# A nanobody at the surface of a DUF5629 protein

A tryptophan in a loop is the most distinctive residue of this site, offering a binder a broad, flat ring to lean on. It belongs to the target, a DUF5629 domain-containing protein from Gammaproteobacteria, and the binder is a nanobody (VHH).

Target sequence: MSSETPLLIDELETADMLIIDDLHAWQFALNEALLDDADAAAEANQPFASEDILLTIDLVDGRTRRQWQFSYNQIMEAQRQPDGESWLLEGPHRLRCLSAIGGEDEDE

Starting nanobody: QLQLVESGGGLVQPGGSLRLSCEASGFVSAIDLTGWYRQAPGKQRELVAFIRRGGGTYYADSVKGRFTISRDNAKNTVYLQMNSLRPEDTAIYYCAARVILRGLTYAYWGKGTPVTVSS

Predicted complex (target, then binder):
Amino acid sequence: MSSETPLLIDELETADMLIIDDLHAWQFALNEALLDDADAAAEANQPFASEDILLTIDLVDGRTRRQWQFSYNQIMEAQRQPDGESWLLEGPHRLRCLSAIGGEDEDE
Amino acid sequence: QLQLVESGGGLVQPGGSLRLSCEASGFVSAIDLTGWYRQAPGKQRELVAFIRRGGGTYYADSVKGRFTISRDNAKNTVYLQMNSLRPEDTAIYYCAARVILRGLTYAYWGKGTPVTVSS
């Protein structure tokens, strides 16, 4: 079966680690209340858009702290790149999502 | 406070094996993910493998099938079994752990353990 059009927001919800601009960032957070709002709008057949921050990525390297923030709209507008693995976001920024496979819900 | 101590690095011939250990102490119950990174001279640090609290694993393509990450909860230790080692696996290997406390995410790093694969 062919997959639906992939969306970055779906990859983010299952991601364990992010790579942003070739930097490994595993400290990131999604705004769950905003995701709930988007889901509620979908169930009501209403459009949803927001400039509120959906994704915050933190990188701490010794004394240096770097942070990236992306709104819901920015995430929804992300463009999947020809490599099939990365996404281009406003900035510009390149983002990849990494996810673990297996675990307790794996066959045994 | 969380501390990570790597061990098990060394010099090994191509085709050989090593097992790296990362022993965690302190707030170990808050660790949700532990991983191994490596950095070769002149290159960026790269992810090798990670293991989640629930046991799920991830491997970089370059090590898939040769390296195995595992965890011993009784010892608060994560292992990286490295088989069929190649010269390009030469690097300093770092253990890192992700901790989630009250909805906030923190990262902790070890000091690294060197691995040299050479004839």

Numbering is sequential along each chain and follows no antibody scheme. Every structure and effect described here comes from a computed prediction of the interface, with nothing measured.

At the start, the target's tryptophan, W26, is surrounded by binder residues L33 of CDR1, A96, R98 and A107 of CDR3, and W109 of the framework. The binder's Y37 and L47, also framework residues, cover target M17 and H24. CDR2 forms a salt bridge to target D16 and runs along the target from L98 to E104. Each variant is made from the best design so far, called the working design, and compared with it.

## CDR1 and CDR3 around the tryptophan

I'd call V28I/A107P neutral for predicted binding. Binder position 28, in CDR1, makes no lasting contact as either valine or isoleucine. In CDR3, proline keeps alanine's contact with target W26 and also reaches Q27, but the pair shows no net benefit, and the starting sequence remains the working design.

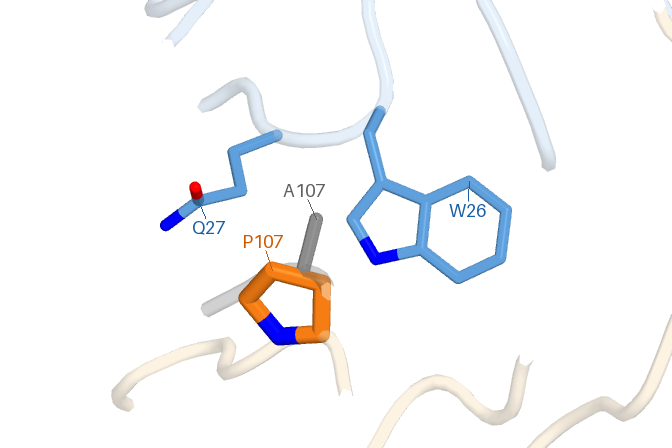
A107P beside target W26 and Q27, with the old side chain in gray, the new one in orange and target residues in blue. Here and below, any dashes link polar atoms that lie close in one sampled model; the text counts only contacts that most of the models share.

The binder next receives Y106R/Y108K, and the predicted outcome is a decline. These CDR3 tyrosines only graze target Q27 and W26, respectively, yet the variant cannot be placed reliably on the target. Such light contacts explain little. The rings may support the loop, or the added positive charge may be unwelcome.

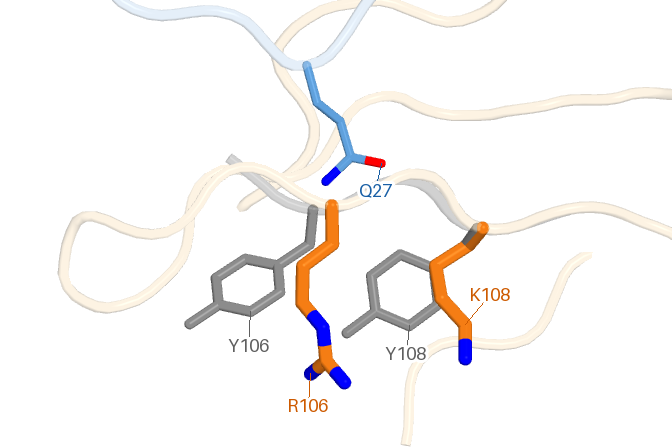
Y106R/Y108K laid onto the working design's pose, with target Q27.

The L33Y/A107D variant is predicted to bind far more weakly than the working design. Binder L33 lies against target M17 and W26, and A107 against W26; after the mutations, no dependable pose emerges. Tyrosine could crowd the site, and aspartate could be costly to strip of water beside the ring, but the two effects cannot be separated.

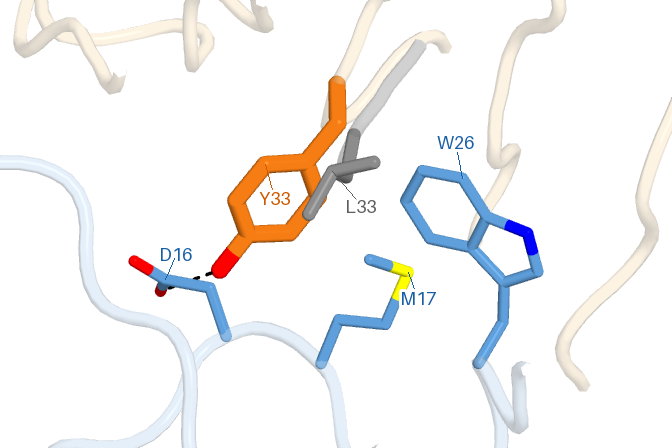
L33Y with target D16, M17 and W26.

## The side chains of CDR2

I'd call Y58T a loser for predicted binding, by a wide margin. The binder's tyrosine rests on L98 in a target strand, whereas the threonine variant has no convincing pose. A short, polar side chain probably cannot cover the leucine as the ring does. Because this mutation comes alone, the loss can be assigned to position 58.

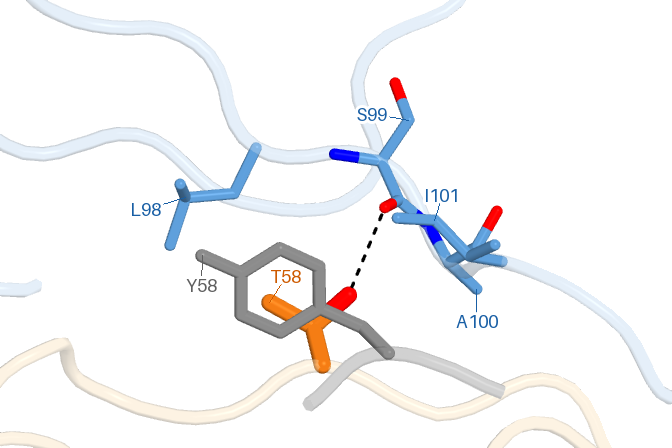
Y58T with target L98, S99, A100 and I101.

With R52Y, the computed outcome is a steep decline. Binder R52 lies against target D16 and A100 and forms the salt bridge to D16. With tyrosine there, the nanobody's placement becomes uncertain. Tyrosine offers bulk but no positive charge, so the missing ion pair is a likely cause.

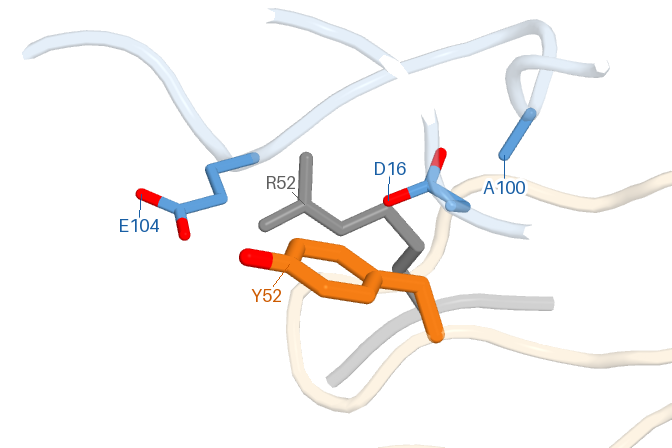
R52Y with target D16, A100 and E104.

The G35A/F50H variant is expected to bind more weakly than the working design. Binder G35, in CDR1, has no regular target contact, while F50 touches target D16, M17 and A100. The variant gives no trustworthy pose. A smaller, more polar ring may suit that patch poorly, though the added methyl at 35 could also disturb the nanobody's own packing.

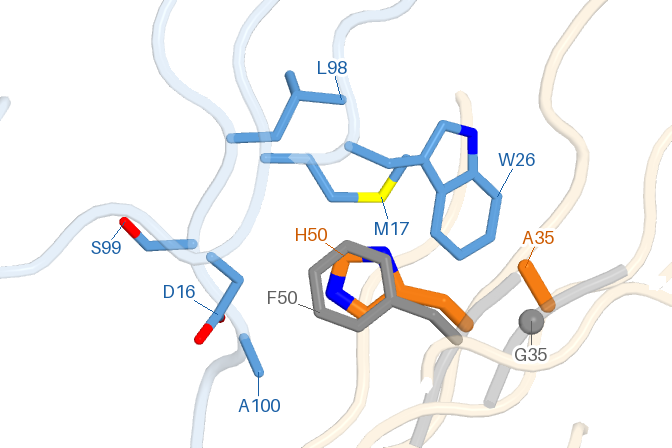
G35A/F50H with target D16, M17, W26 and L98 to A100.

## CDR3 and the neighboring CDR2 patch

I'd rate A97I neutral for predicted binding. Alanine and isoleucine alike only brush target W26 from this CDR3 position. Extra hydrophobic bulk seems to buy nothing when it brings no closer contact, and the mutation is not kept.

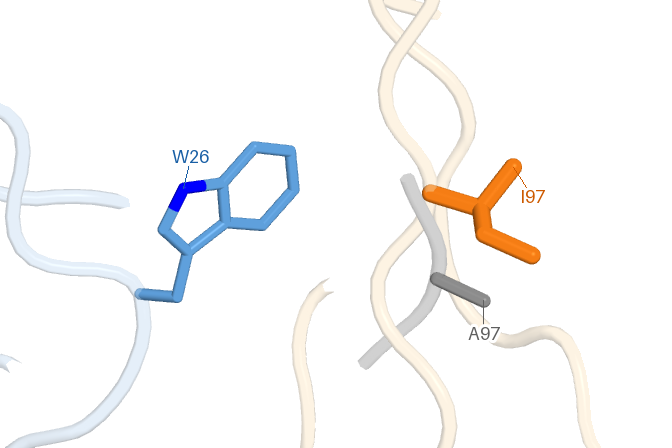
A97I with target W26.

The mutation Y106S leaves predicted binding about the same. The binder's tyrosine skims target Q27, and serine makes no consistent contact. This ring therefore looks dispensable, which suggests that the Y106R/Y108K decline involves the arginine, the change at 108, or both. The working design retains Y106.

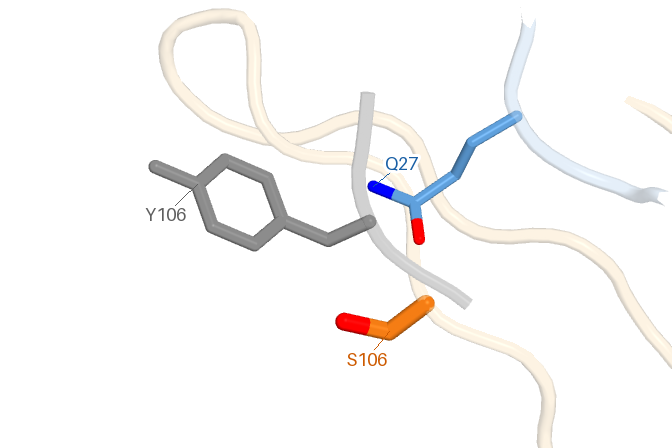
Y106S with target Q27.

The F50L variant is predicted to show weaker binding than the working design. In CDR2, leucine gives up phenylalanine's contacts with target D16, M17 and A100 and meets W26 instead. Binder R52 gains a hydrogen bond to the backbone of target A100, without making up the difference. Leucine is hydrophobic too, so the ring's size and flat shape may be what matter.

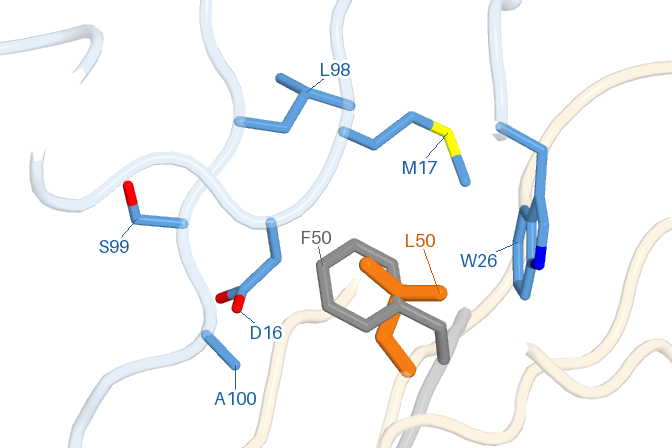
F50L with target D16, M17, W26 and L98 to A100.

I'd call A107I a winner for predicted binding, and it becomes the working design. Both the old and new CDR3 residues touch target W26, so the partner is unchanged. Isoleucine plausibly covers more of the ring than alanine or the compact proline tried earlier.

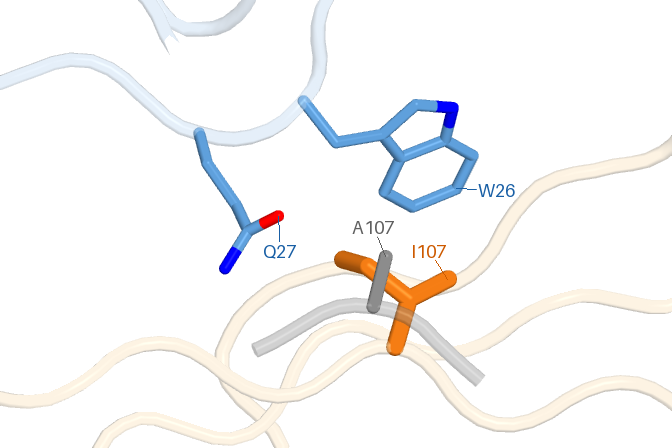
A107I with target W26 and Q27.

The next change, L104E/T105V in CDR3, brings a predicted improvement, and both mutations are carried forward. Binder position 104 has no persistent target contact before or after. At 105, valine still lies against target Q27, although threonine's backbone hydrogen bond to it is not seen in this variant. The contacts do not explain the gain. A methyl in place of a hydroxyl may pack better, or glutamate may suit a position away from the target.

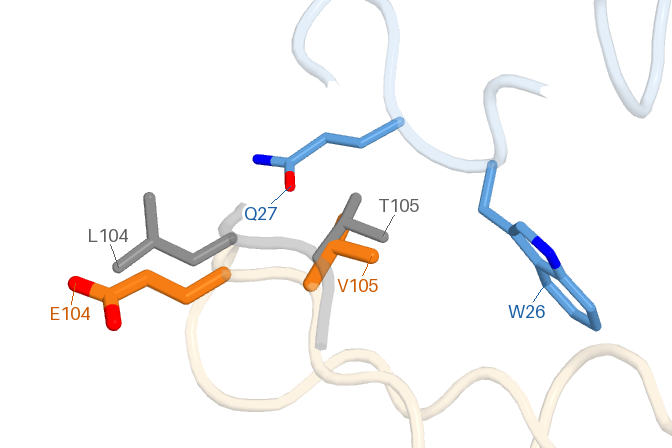
The binder's L104E/T105V with target W26 and Q27.

Made on this updated working design, the F50L variant is expected to bind far more weakly. Here the binder's phenylalanine spans target D16, M17, L98 and A100, while leucine reaches only M17 and W26. A close approach of like charges, binder D61 and target E85, also disappears but does not rescue the variant. Both F50L variants lose the contacts from position 50 to target D16 and A100, which hints that these are the valuable ones.

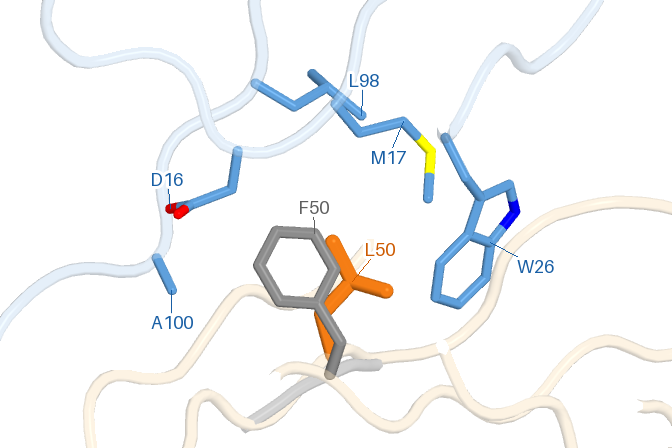
F50L in the updated design, with target D16, M17, W26, L98 and A100.

## The tryptophan pocket and the CDR2 turn

I'd call L33V/R98L a heavy loser for predicted binding. Both binder positions still touch target W26, but leucine cannot make the arginine's hydrogen bonds to the backbone of target D16 and W26. Nearby, binder F50 shifts from target M17 and L98 to W26, and binder A96 loses its contact with W26. The missing hydrogen bonds are an attractive explanation, although the shorter side chain at 33 may contribute.

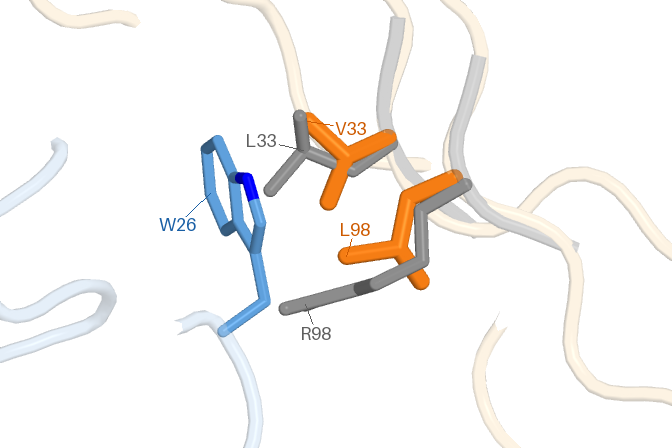
L33V/R98L with target W26, the old binder laid onto the new pose.

When A96D is introduced at the base of CDR3, predicted binding declines. Alanine sits against target W26, whereas aspartate hardly meets it, and binder L33 loses its contact with the ring as well. A carboxylate, which prefers water, probably fits badly in this largely nonpolar pocket.

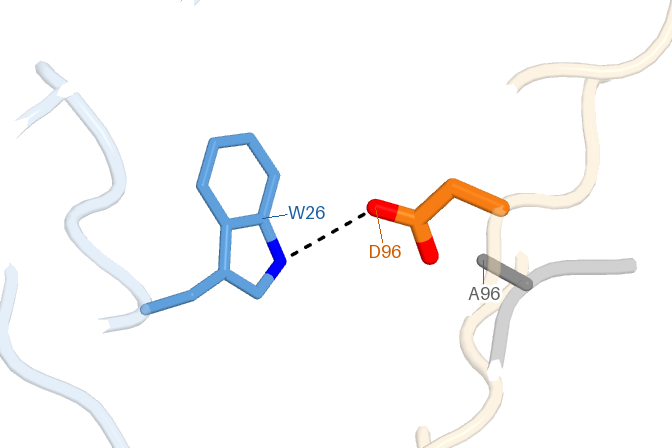
A96D with target W26.

The G54H variant is predicted to bind more weakly than the working design. Glycine in the CDR2 turn forms a backbone-to-backbone hydrogen bond with target E104. Histidine loses that bond and finds no stable partner, although binder L33 picks up a contact with target D16. A side chain can affect a backbone bond by changing the shape a turn prefers, which may be happening here.

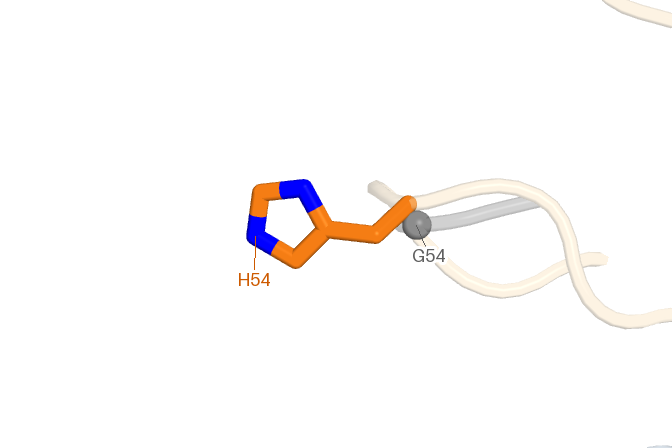
G54H, with no target residue near enough to be drawn.

I'd call A96I a winner for predicted binding, and it joins the working design. Isoleucine keeps alanine's contact with target W26, and binder L47 and F50 now meet the ring too, while F50 lets go of target M17 and L98. The pocket appears to close more fully around the tryptophan. Taken with A96D, this suggests that position 96 rewards added size when it is nonpolar.

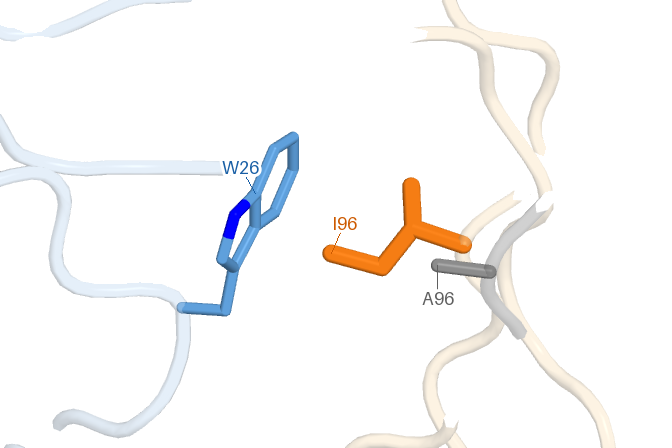
A96I with target W26.

For G54N, the computed outcome is essentially no change, so glycine stays. Asparagine preserves the binder's backbone hydrogen bond to target E104. It adopts glycine-like turn conformations more readily than most residues, which could explain why it is tolerated where histidine is not.

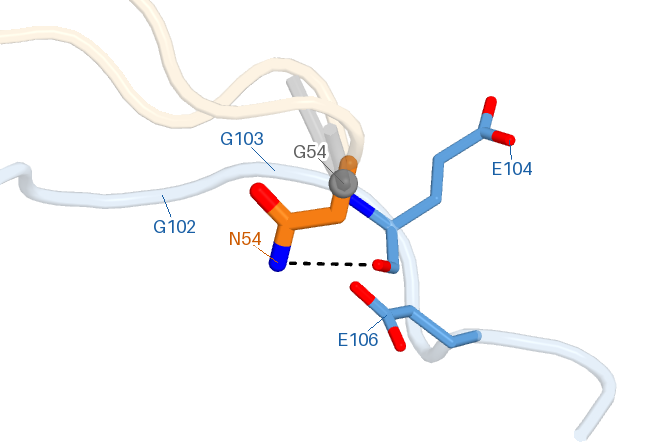
G54N with target G102, G103, E104 and E106.

The G56A variant is expected to bind on par with the working design. This CDR2 glycine lightly touches the target loop from A100 to G103. Alanine settles against target A100 and I101, but binder R52 loses its packing against A100. The gain and loss may cancel, and the mutation is left behind.

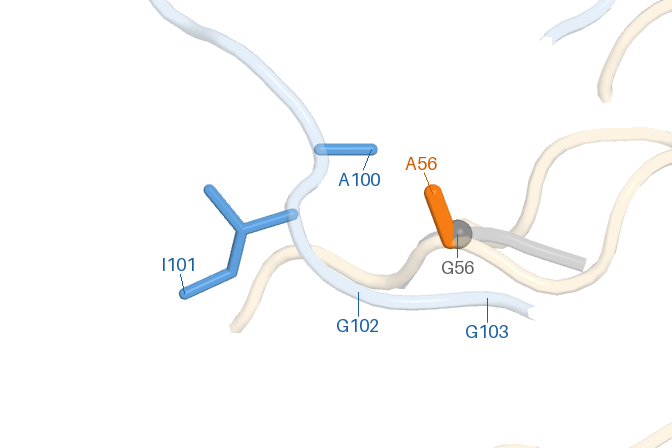
G56A with target A100, I101, G102 and G103.

I'd call L33T/R52E a loser for predicted binding, and by a long way. In the working design, binder L33 touches target W26, while R52 pairs with target D16, lies against A100 and hydrogen-bonds to the backbone of G102. The variant has no reliable pose. Glutamate would be expected to repel D16, a reading consistent with R52Y, but the smaller, more polar threonine may add to the loss.

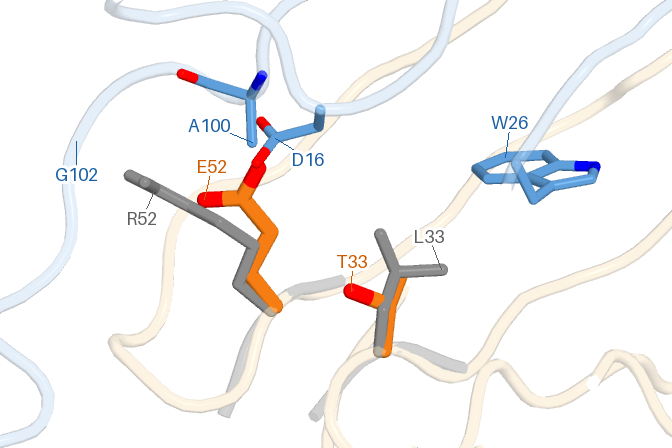
L33T/R52E laid onto the working design's pose, with target D16, W26, A100 and G102.

## The interface as a whole

The best design carries A96I/L104E/T105V/A107I, all in CDR3. It is predicted to bind far better than the starting nanobody, and its interface is modelled with confidence. In this complex, binder Y37 hydrogen-bonds to target H24 and W26, and the backbone hydrogen bond between binder position 105 and target Q27 is present again.

Final nanobody: QLQLVESGGGLVQPGGSLRLSCEASGFVSAIDLTGWYRQAPGKQRELVAFIRRGGGTYYADSVKGRFTISRDNAKNTVYLQMNSLRPEDTAIYYCIARVILRGEVYIYWGKGTPVTVSS

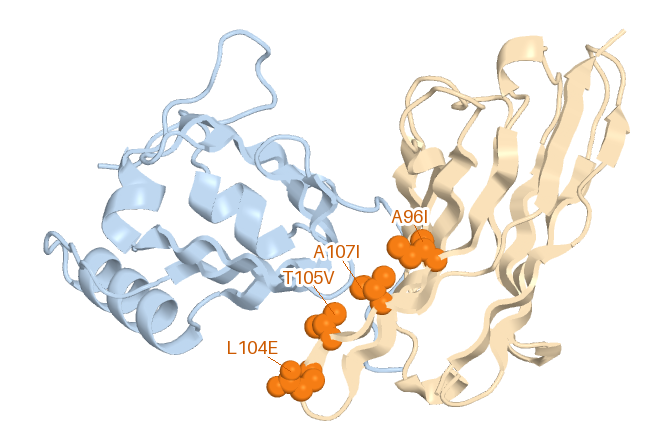
The whole final complex, with the target in pale blue, the binder in pale orange and side chains that differ from the start as orange spheres.

The predictions favor a binder that encloses target W26 in nonpolar side chains, with isoleucine at 96 and 107 alongside L33, L47 and F50. Binder R98 adds hydrogen bonds to the target backbone and seems worth keeping, though it is only tested together with L33V. The binder's E104 and V105 are likewise supported only as a pair.

In CDR2, they favor phenylalanine at 50 to reach target D16 and A100, arginine at 52 to pair with target D16, and tyrosine at 58 to cover target L98. Glycine or asparagine at 54 preserves the backbone bond to target E104. Binder positions 56, 97 and 106 accept alanine, isoleucine and serine, respectively, without gain.

The predictions argue against aspartate in the tryptophan pocket, smaller side chains at binder positions 50 and 58, loss of the positive charge at 52, histidine at 54, and positive charges placed together at 106 and 108.